# Mutating a nanobody against Holo from Actinomycetes

Target, Holo: MAIEDGWREVEAWIIDQQDTDSRRAELEPDLDLFETGILTSLQVVELHVVIERAGGQKVDRMQIEPDNFRSLEAIQRKFFPGLLPQASQ

Starting nanobody (VHH): QVQLQESGGGSVQPGGSLTLSCAASGYTDSILNMGWFRQAPGKENEGVAAIAFANGKITYADSVKGRFTISRDNAKDTVYLRMNSLKPEDTAIYYCASLSRDPYTGRGLMYWGQGTQVTVSS

Folding the sequences together gives this model.
Amino acid sequence: MAIEDGWREVEAWIIDQQDTDSRRAELEPDLDLFETGILTSLQVVELHVVIERAGGQKVDRMQIEPDNFRSLEAIQRKFFPGLLPQASQ
Amino acid sequence: QVQLQESGGGSVQPGGSLTLSCAASGYTDSILNMGWFRQAPGKENEGVAAIAFANGKITYADSVKGRFTISRDNAKDTVYLRMNSLKPEDTAIYYCASLSRDPYTGRGLMYWGQGTQVTVSS
């Protein structure tokens, strides 16, 4: 499976976590997912599993580093580093 | 810093109910969300429920949906976990956790309480 497909799966999962009343169809790459309430700390644990399944780099489940999950850009940079902006879709 | 103090744990029969509470103190204006995790003997930590402070979004683990309710006292930095229809598999140490921003650097940090035991057995 191409690494771009894995990233898009993770992005779609994050978009699907939003409440329907305030759902954004697209999220800006630098939008803060915690300050906006799009993600909770519980979802960071689940997101670890989603990233590993999608072929992203392994994460340390024993210590949550929230800044790695703070935005789409942060997640992509940390866990999908082969997808630099000009190298993917 | 944020300090978390849990209370309300104990022993109940299957089908029983308990309510846990977690009071936050310190730099509570920095709290982004709070929630509950649990760890049963020989198992990894499992997320249970969380609430985002910005918009009130609530998240539950599938295993507790419909049985557990998280809520927040809007006037205080206290969250509650009402646990109904308790099962033996709910037996665990329950930890309160907060995701908070460092007031000086803005970095995200996790803070944990000491845990409270919940035992569900005949």

The site on the target comprises helical residues Q17, F34–T36, S41–Q43, P66, D67 and R70, and loop residues Q18, D19 and G37–T40. Initially, the binder's CDR1 meets target E35, T40 and S41, CDR2 lies along T36–T40, and CDR3 reaches F34 and E65–R70. Numbering is sequential along each chain, with no antibody scheme applied.

All structures and binding outcomes here are computed, and none is measured. Each mutant is built on and compared with the baseline, the best design up to that point.

## 1. A50K and N55A

With A50K and N55A in CDR2, the mutant scores far below the baseline. Binder A50 originally rests against target T40, while N55 touches G37 and hydrogen-bonds to the T36 backbone. The mutant cannot be placed reliably on the target. Burying a lysine charge or deleting the amide could each be costly, and this pair does not separate them.

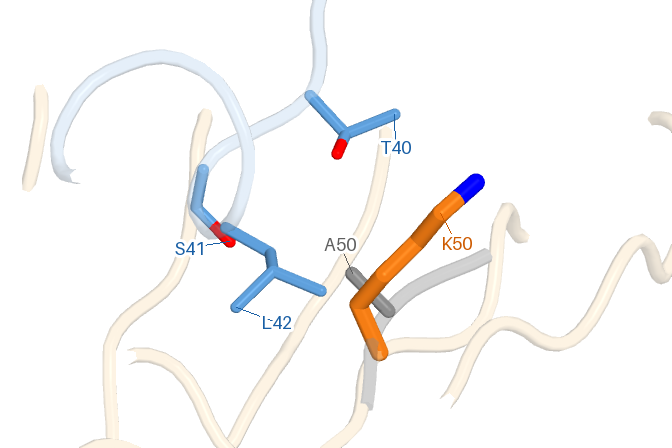
A50K near target T40, S41 and L42, with the old side chain gray, the new one orange and target residues blue. Throughout, dashed lines are the polar contacts of just the one model drawn; only those that persist from model to model count as bonds in the text.

## 2. P103L

P103L in CDR3 leaves predicted affinity about the same. Neither proline nor leucine makes lasting contact with the target, although binder R107 loses its salt bridge to target E65. The baseline stays.

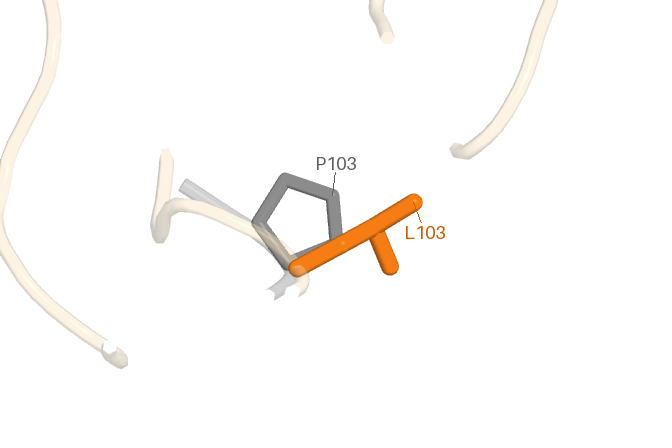
P103L, with no target residue close enough to draw.

## 3. G108L

G108L in CDR3 is predicted to boost binding. Glycine offers only a backbone hydrogen bond to target D67. Leucine keeps it and adds a side chain that nestles against F34, P66 and R70, probably covering nonpolar surface that glycine leaves bare.

Elsewhere, binder L32, F37 and K57 gain contact with target F34, L42 and I38, respectively, while K57 loses its hydrogen bond to Q43. G108L enters the baseline.

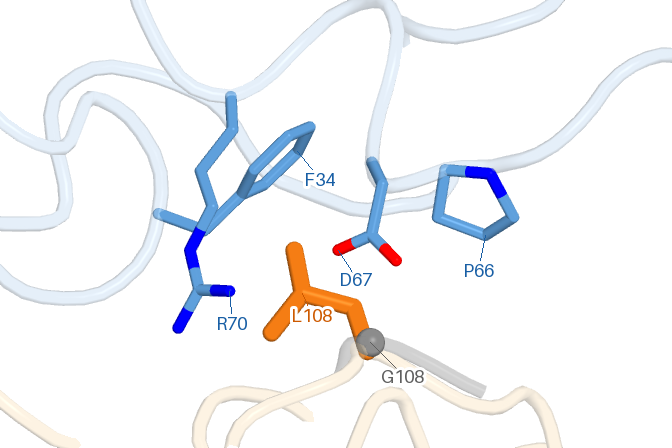
G108L beside target F34, P66, D67 and R70.

## 4. I58K and R107H

Combining I58K in CDR2 with R107H in CDR3 gives higher predicted affinity. Binder position 58 has no consistent target contact with either residue. R107 forms salt bridges to target E65 and D67, whereas H107 lies against D67 and hydrogen-bonds to it. Binder N33 and K57 lose some packing, against target S41 and I38 respectively.

A compact ring may suit D67 better than a long, flexible arginine, but neither mutation is tested alone, so neither can take the credit. Both are carried forward.

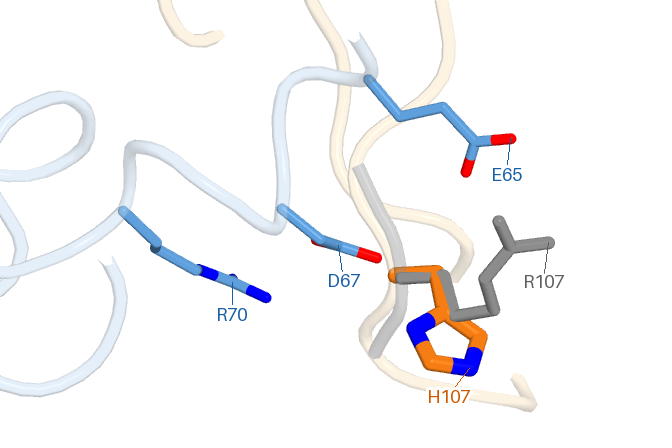
R107H near target E65, D67 and R70.

## 5. L108M

L108M in CDR3 scores below the baseline. Methionine touches the same target residues, F34, P66 and R70, and keeps the backbone bond to D67, while binder L99 loses contact with target S41. The contacts say little about the drop, though branched leucine may fit more snugly than flexible methionine. L108 stays.

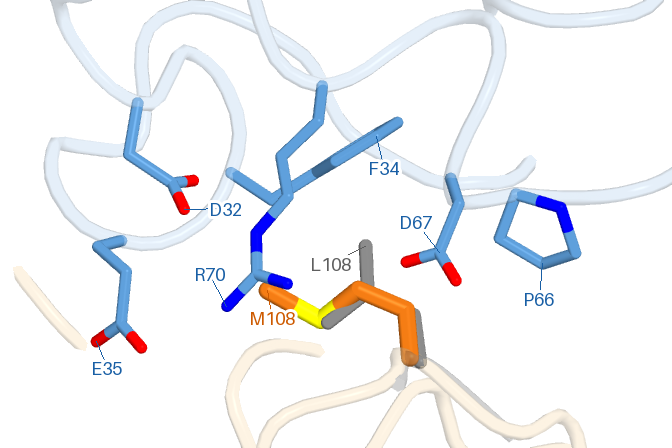
L108M among target D32, F34, E35, P66, D67 and R70.

## 6. A50F

Predicted affinity is higher with A50F in CDR2. Alanine reaches only target T40, but the phenyl ring spans T40, S41 and L42. Binder T59 also gains contact with L42, while L99 loses S41. The ring likely fills spare room and shields the hydrophobic L42 side chain. A50F joins the baseline.

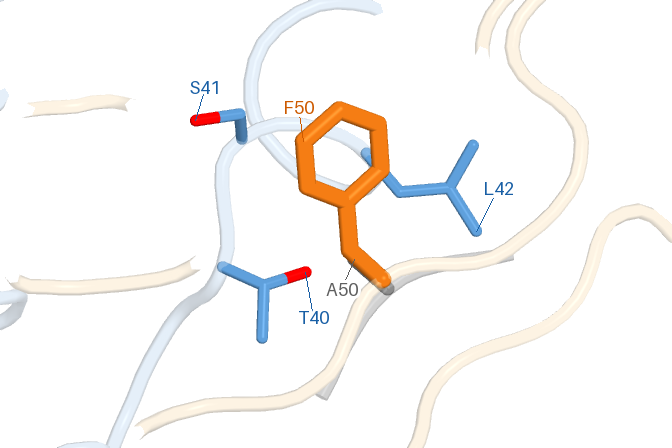
A50F beside target T40, S41 and L42.

## 7. F50L

F50L at the same CDR2 position is predicted to diminish binding. Leucine retains target S41 and L42 but loses T40. Hydrophobicity alone seems insufficient here, and the breadth of the ring may matter. F50 is kept.

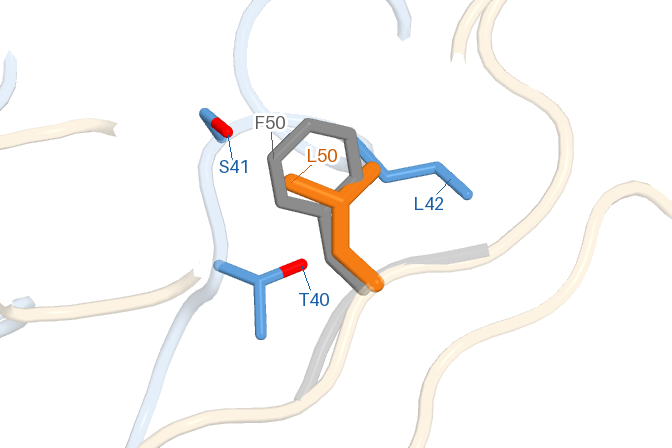
F50L beside target T40, S41 and L42.

## 8. D29S and Y104R

D29S in CDR1 together with Y104R in CDR3 scores about level with the baseline. Neither position engages the target consistently, before or after, which may be why the added net positive charge has little effect. Neither mutation is adopted.

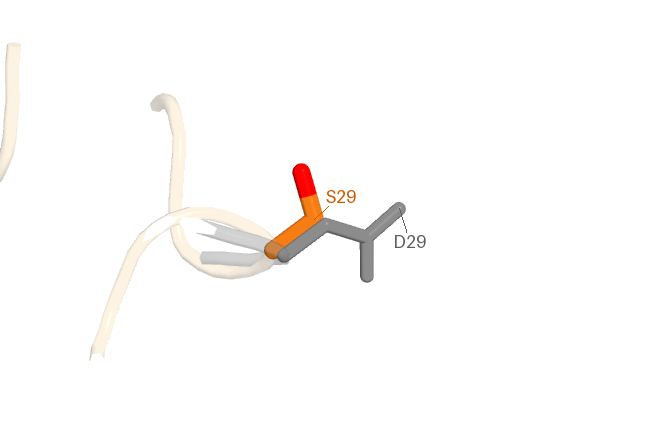
D29S, with no target residue near enough to show.

## 9. L32A and R101Y

Pairing L32A in CDR1 with R101Y in CDR3 makes predicted affinity far lower. In the baseline, binder L32 leans on target F34 and E35, and R101 forms a salt bridge with E35 despite lying near the positive R70. The mutant's binding position is too uncertain to assign contacts.

Alanine shortens a hydrophobic side chain and tyrosine removes the charge that pairs with E35, so either or both could be responsible. The baseline is unchanged.

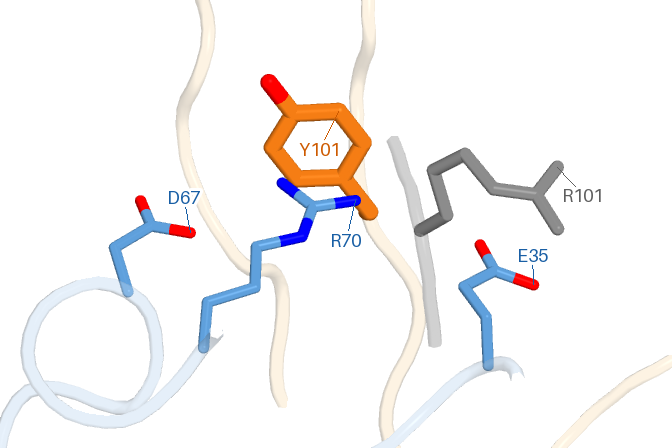
R101Y near target E35, D67 and R70, with the mutant overlaid on the earlier design's pose.

## 10. Y104R

On its own, Y104R in CDR3 barely changes predicted affinity. As in mutant 8, neither tyrosine nor arginine finds a regular partner on the target. Y104 stays.

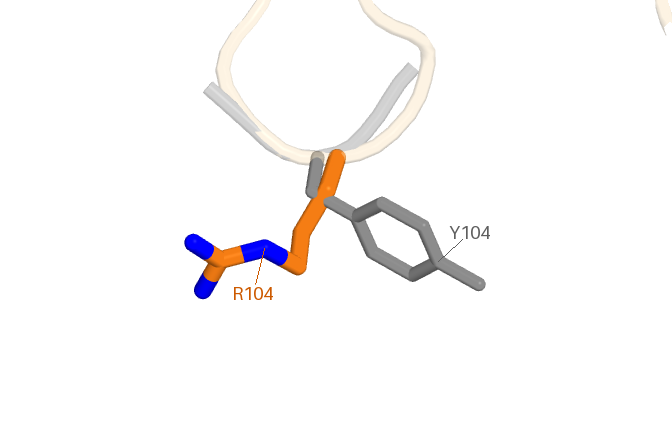
Y104R, with no target residue within drawing range.

## 11. A52I

A52I in CDR2 scores far below the baseline. Alanine only grazes target G37 and T40, while isoleucine presses against both. Binder F37 gains contact with target S41 and V45, and K57 forms a salt bridge with D19. However, binder F50 loses T40, and N55 loses its hydrogen bonds to the T36 and G37 backbone.

The branched side chain probably wedges CDR2 away from its close fit, at a cost the new contacts do not repay. A52 is retained.

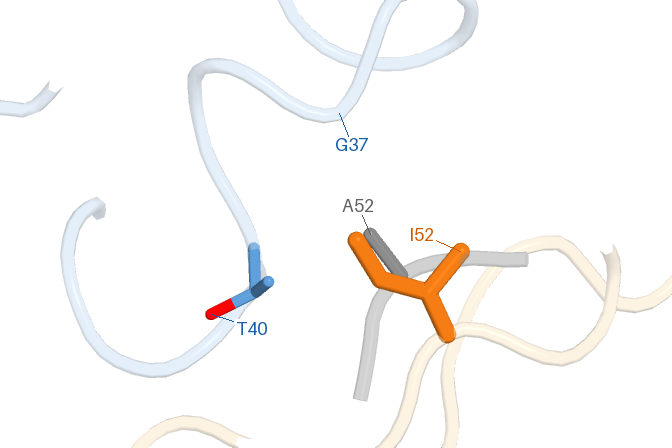
A52I beside target G37 and T40.

## 12. F50N

Predicted affinity is lower with F50N in CDR2. Asparagine still touches target T40 and L42, and trades the ring's packing against S41 for a hydrogen bond. Binder L99 regains S41, but T59 loses L42. Together with alanine and leucine, this suggests that broad nonpolar coverage matters more here than an added polar bond. F50 remains.

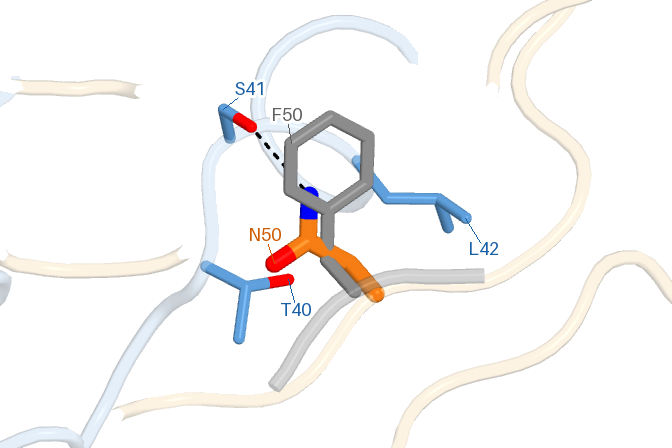
F50N beside target T40, S41 and L42.

## 13. N33G

N33G in CDR1 is predicted to diminish binding sharply. Asparagine sits against target T40 and hydrogen-bonds to both the backbone and side chain of S41. Glycine keeps none of this, and binder L99 picking up S41 does not compensate. The amide appears to be an anchor, though glycine may also loosen the loop. N33 stays.

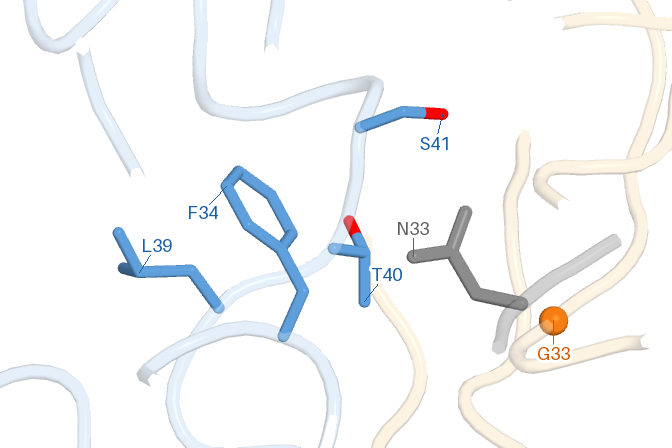
N33G near target F34, L39, T40 and S41.

## 14. N55H

With N55H in CDR2, the mutant scores below the baseline. Asparagine touches target G37 and hydrogen-bonds to the T36 and G37 backbone, whereas histidine merely brushes T36. The bulkier ring probably cannot reproduce the amide's bonding geometry. N55 is kept.

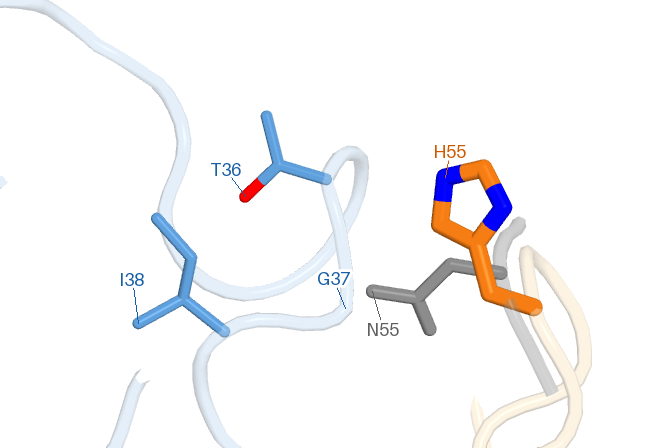
N55H near target T36, G37 and I38.

## 15. D29S

D29S alone in CDR1 leaves predicted affinity essentially unchanged. Neither residue holds a contact with the target. Binder R101 no longer sits close to the like charge of target R70, but this brings no evident benefit. The mutation is not adopted.

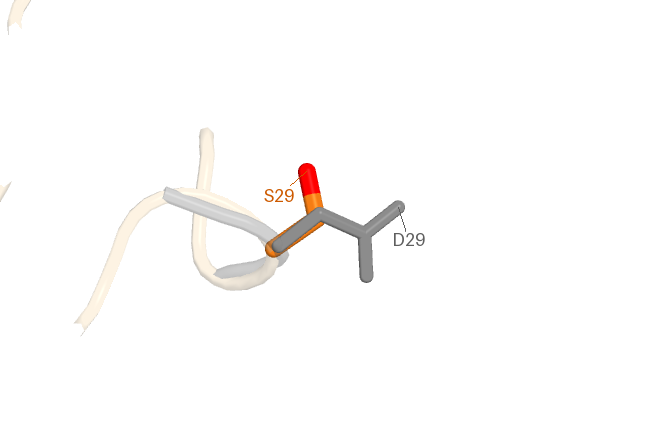
D29S, with no target residue close enough to include.

## 16. P103L

Applied to the current baseline, P103L in CDR3 again scores about the same. The position still has no stable target contact, so leucine's nonpolar surface apparently goes unused. P103 stays.

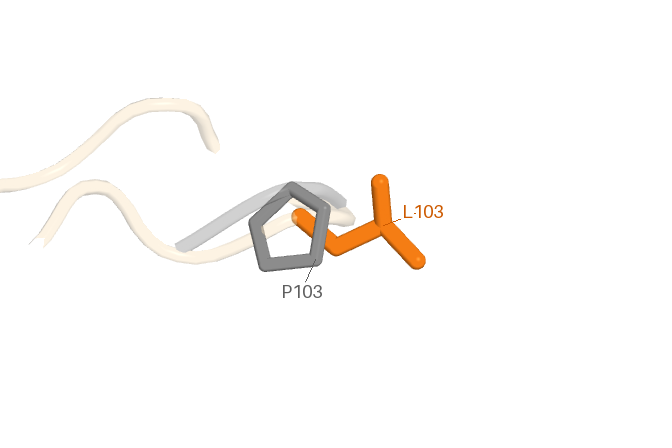
P103L, with no target residue near enough to appear.

## 17. N33S and L108F

Predicted affinity is far lower with N33S in CDR1 and L108F in CDR3. In the baseline, binder N33 engages target T40 and S41, while L108 meets F34, P66, D67 and R70. No dependable binding arrangement emerges for the mutant.

Serine may be too short to replace the amide, consistent with N33G, and phenylalanine may crowd the space that leucine fills. Their effects cannot be separated, and both are discarded.

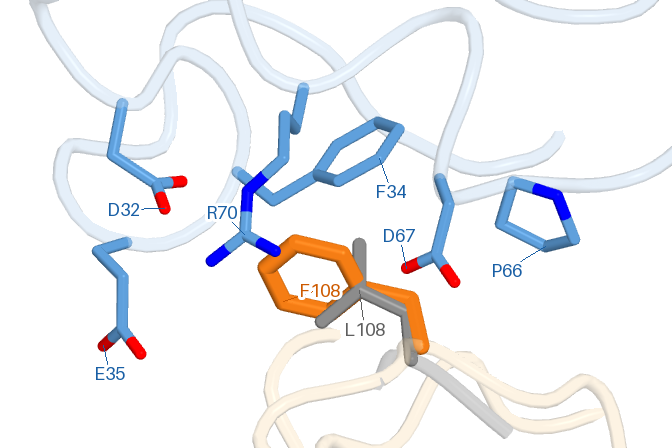
L108F among target D32, F34, E35, P66, D67 and R70.

## The final design

The best design is mutant 6, carrying A50F, I58K, R107H and G108L. Its predicted affinity is far higher than that of the starting nanobody, and its modelled interface is moderately confident.

Final sequence: QVQLQESGGGSVQPGGSLTLSCAASGYTDSILNMGWFRQAPGKENEGVAFIAFANGKKTYADSVKGRFTISRDNAKDTVYLRMNSLKPEDTAIYYCASLSRDPYTGHLLMYWGQGTQVTVSS

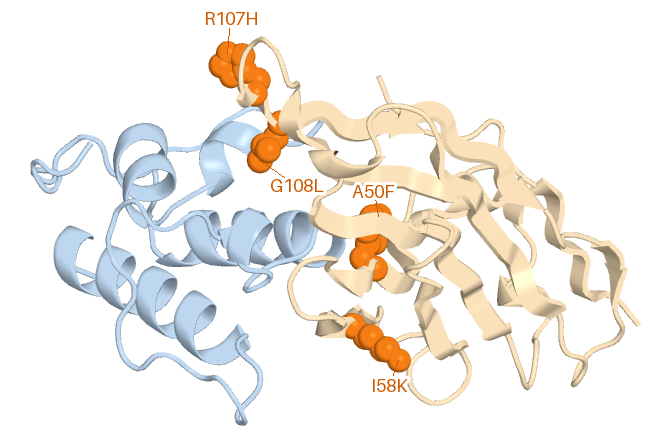
The whole final complex, with the target pale blue, the binder pale orange and side chains that differ from the start as orange spheres.

## What this target wants

The predictions favor nonpolar side chains of the right shape on two patches. Over target T40, S41 and L42, phenylalanine at binder position 50 is preferred to alanine, leucine or asparagine. Against target F34, P66 and R70, leucine at binder position 108 is preferred to glycine or methionine.

They also favor small amides that bond to the target backbone: binder N33 at S41, and N55 at T36 and G37. Binder position 52 should stay small beside target G37 and T40. The evidence for binder L32 and R101 around target E35, and for H107 at target D67 with K58, comes only from paired mutations. Binder K57, T59, L99, G106 and M110 also contribute contacts but are untested.

The predictions argue against adding bulk at 52, removing the amides at 33 and 55, or trading the ring at 50 for a smaller residue. The mutations tried at 29, 103 and 104, which lack lasting target contacts, make little predicted difference.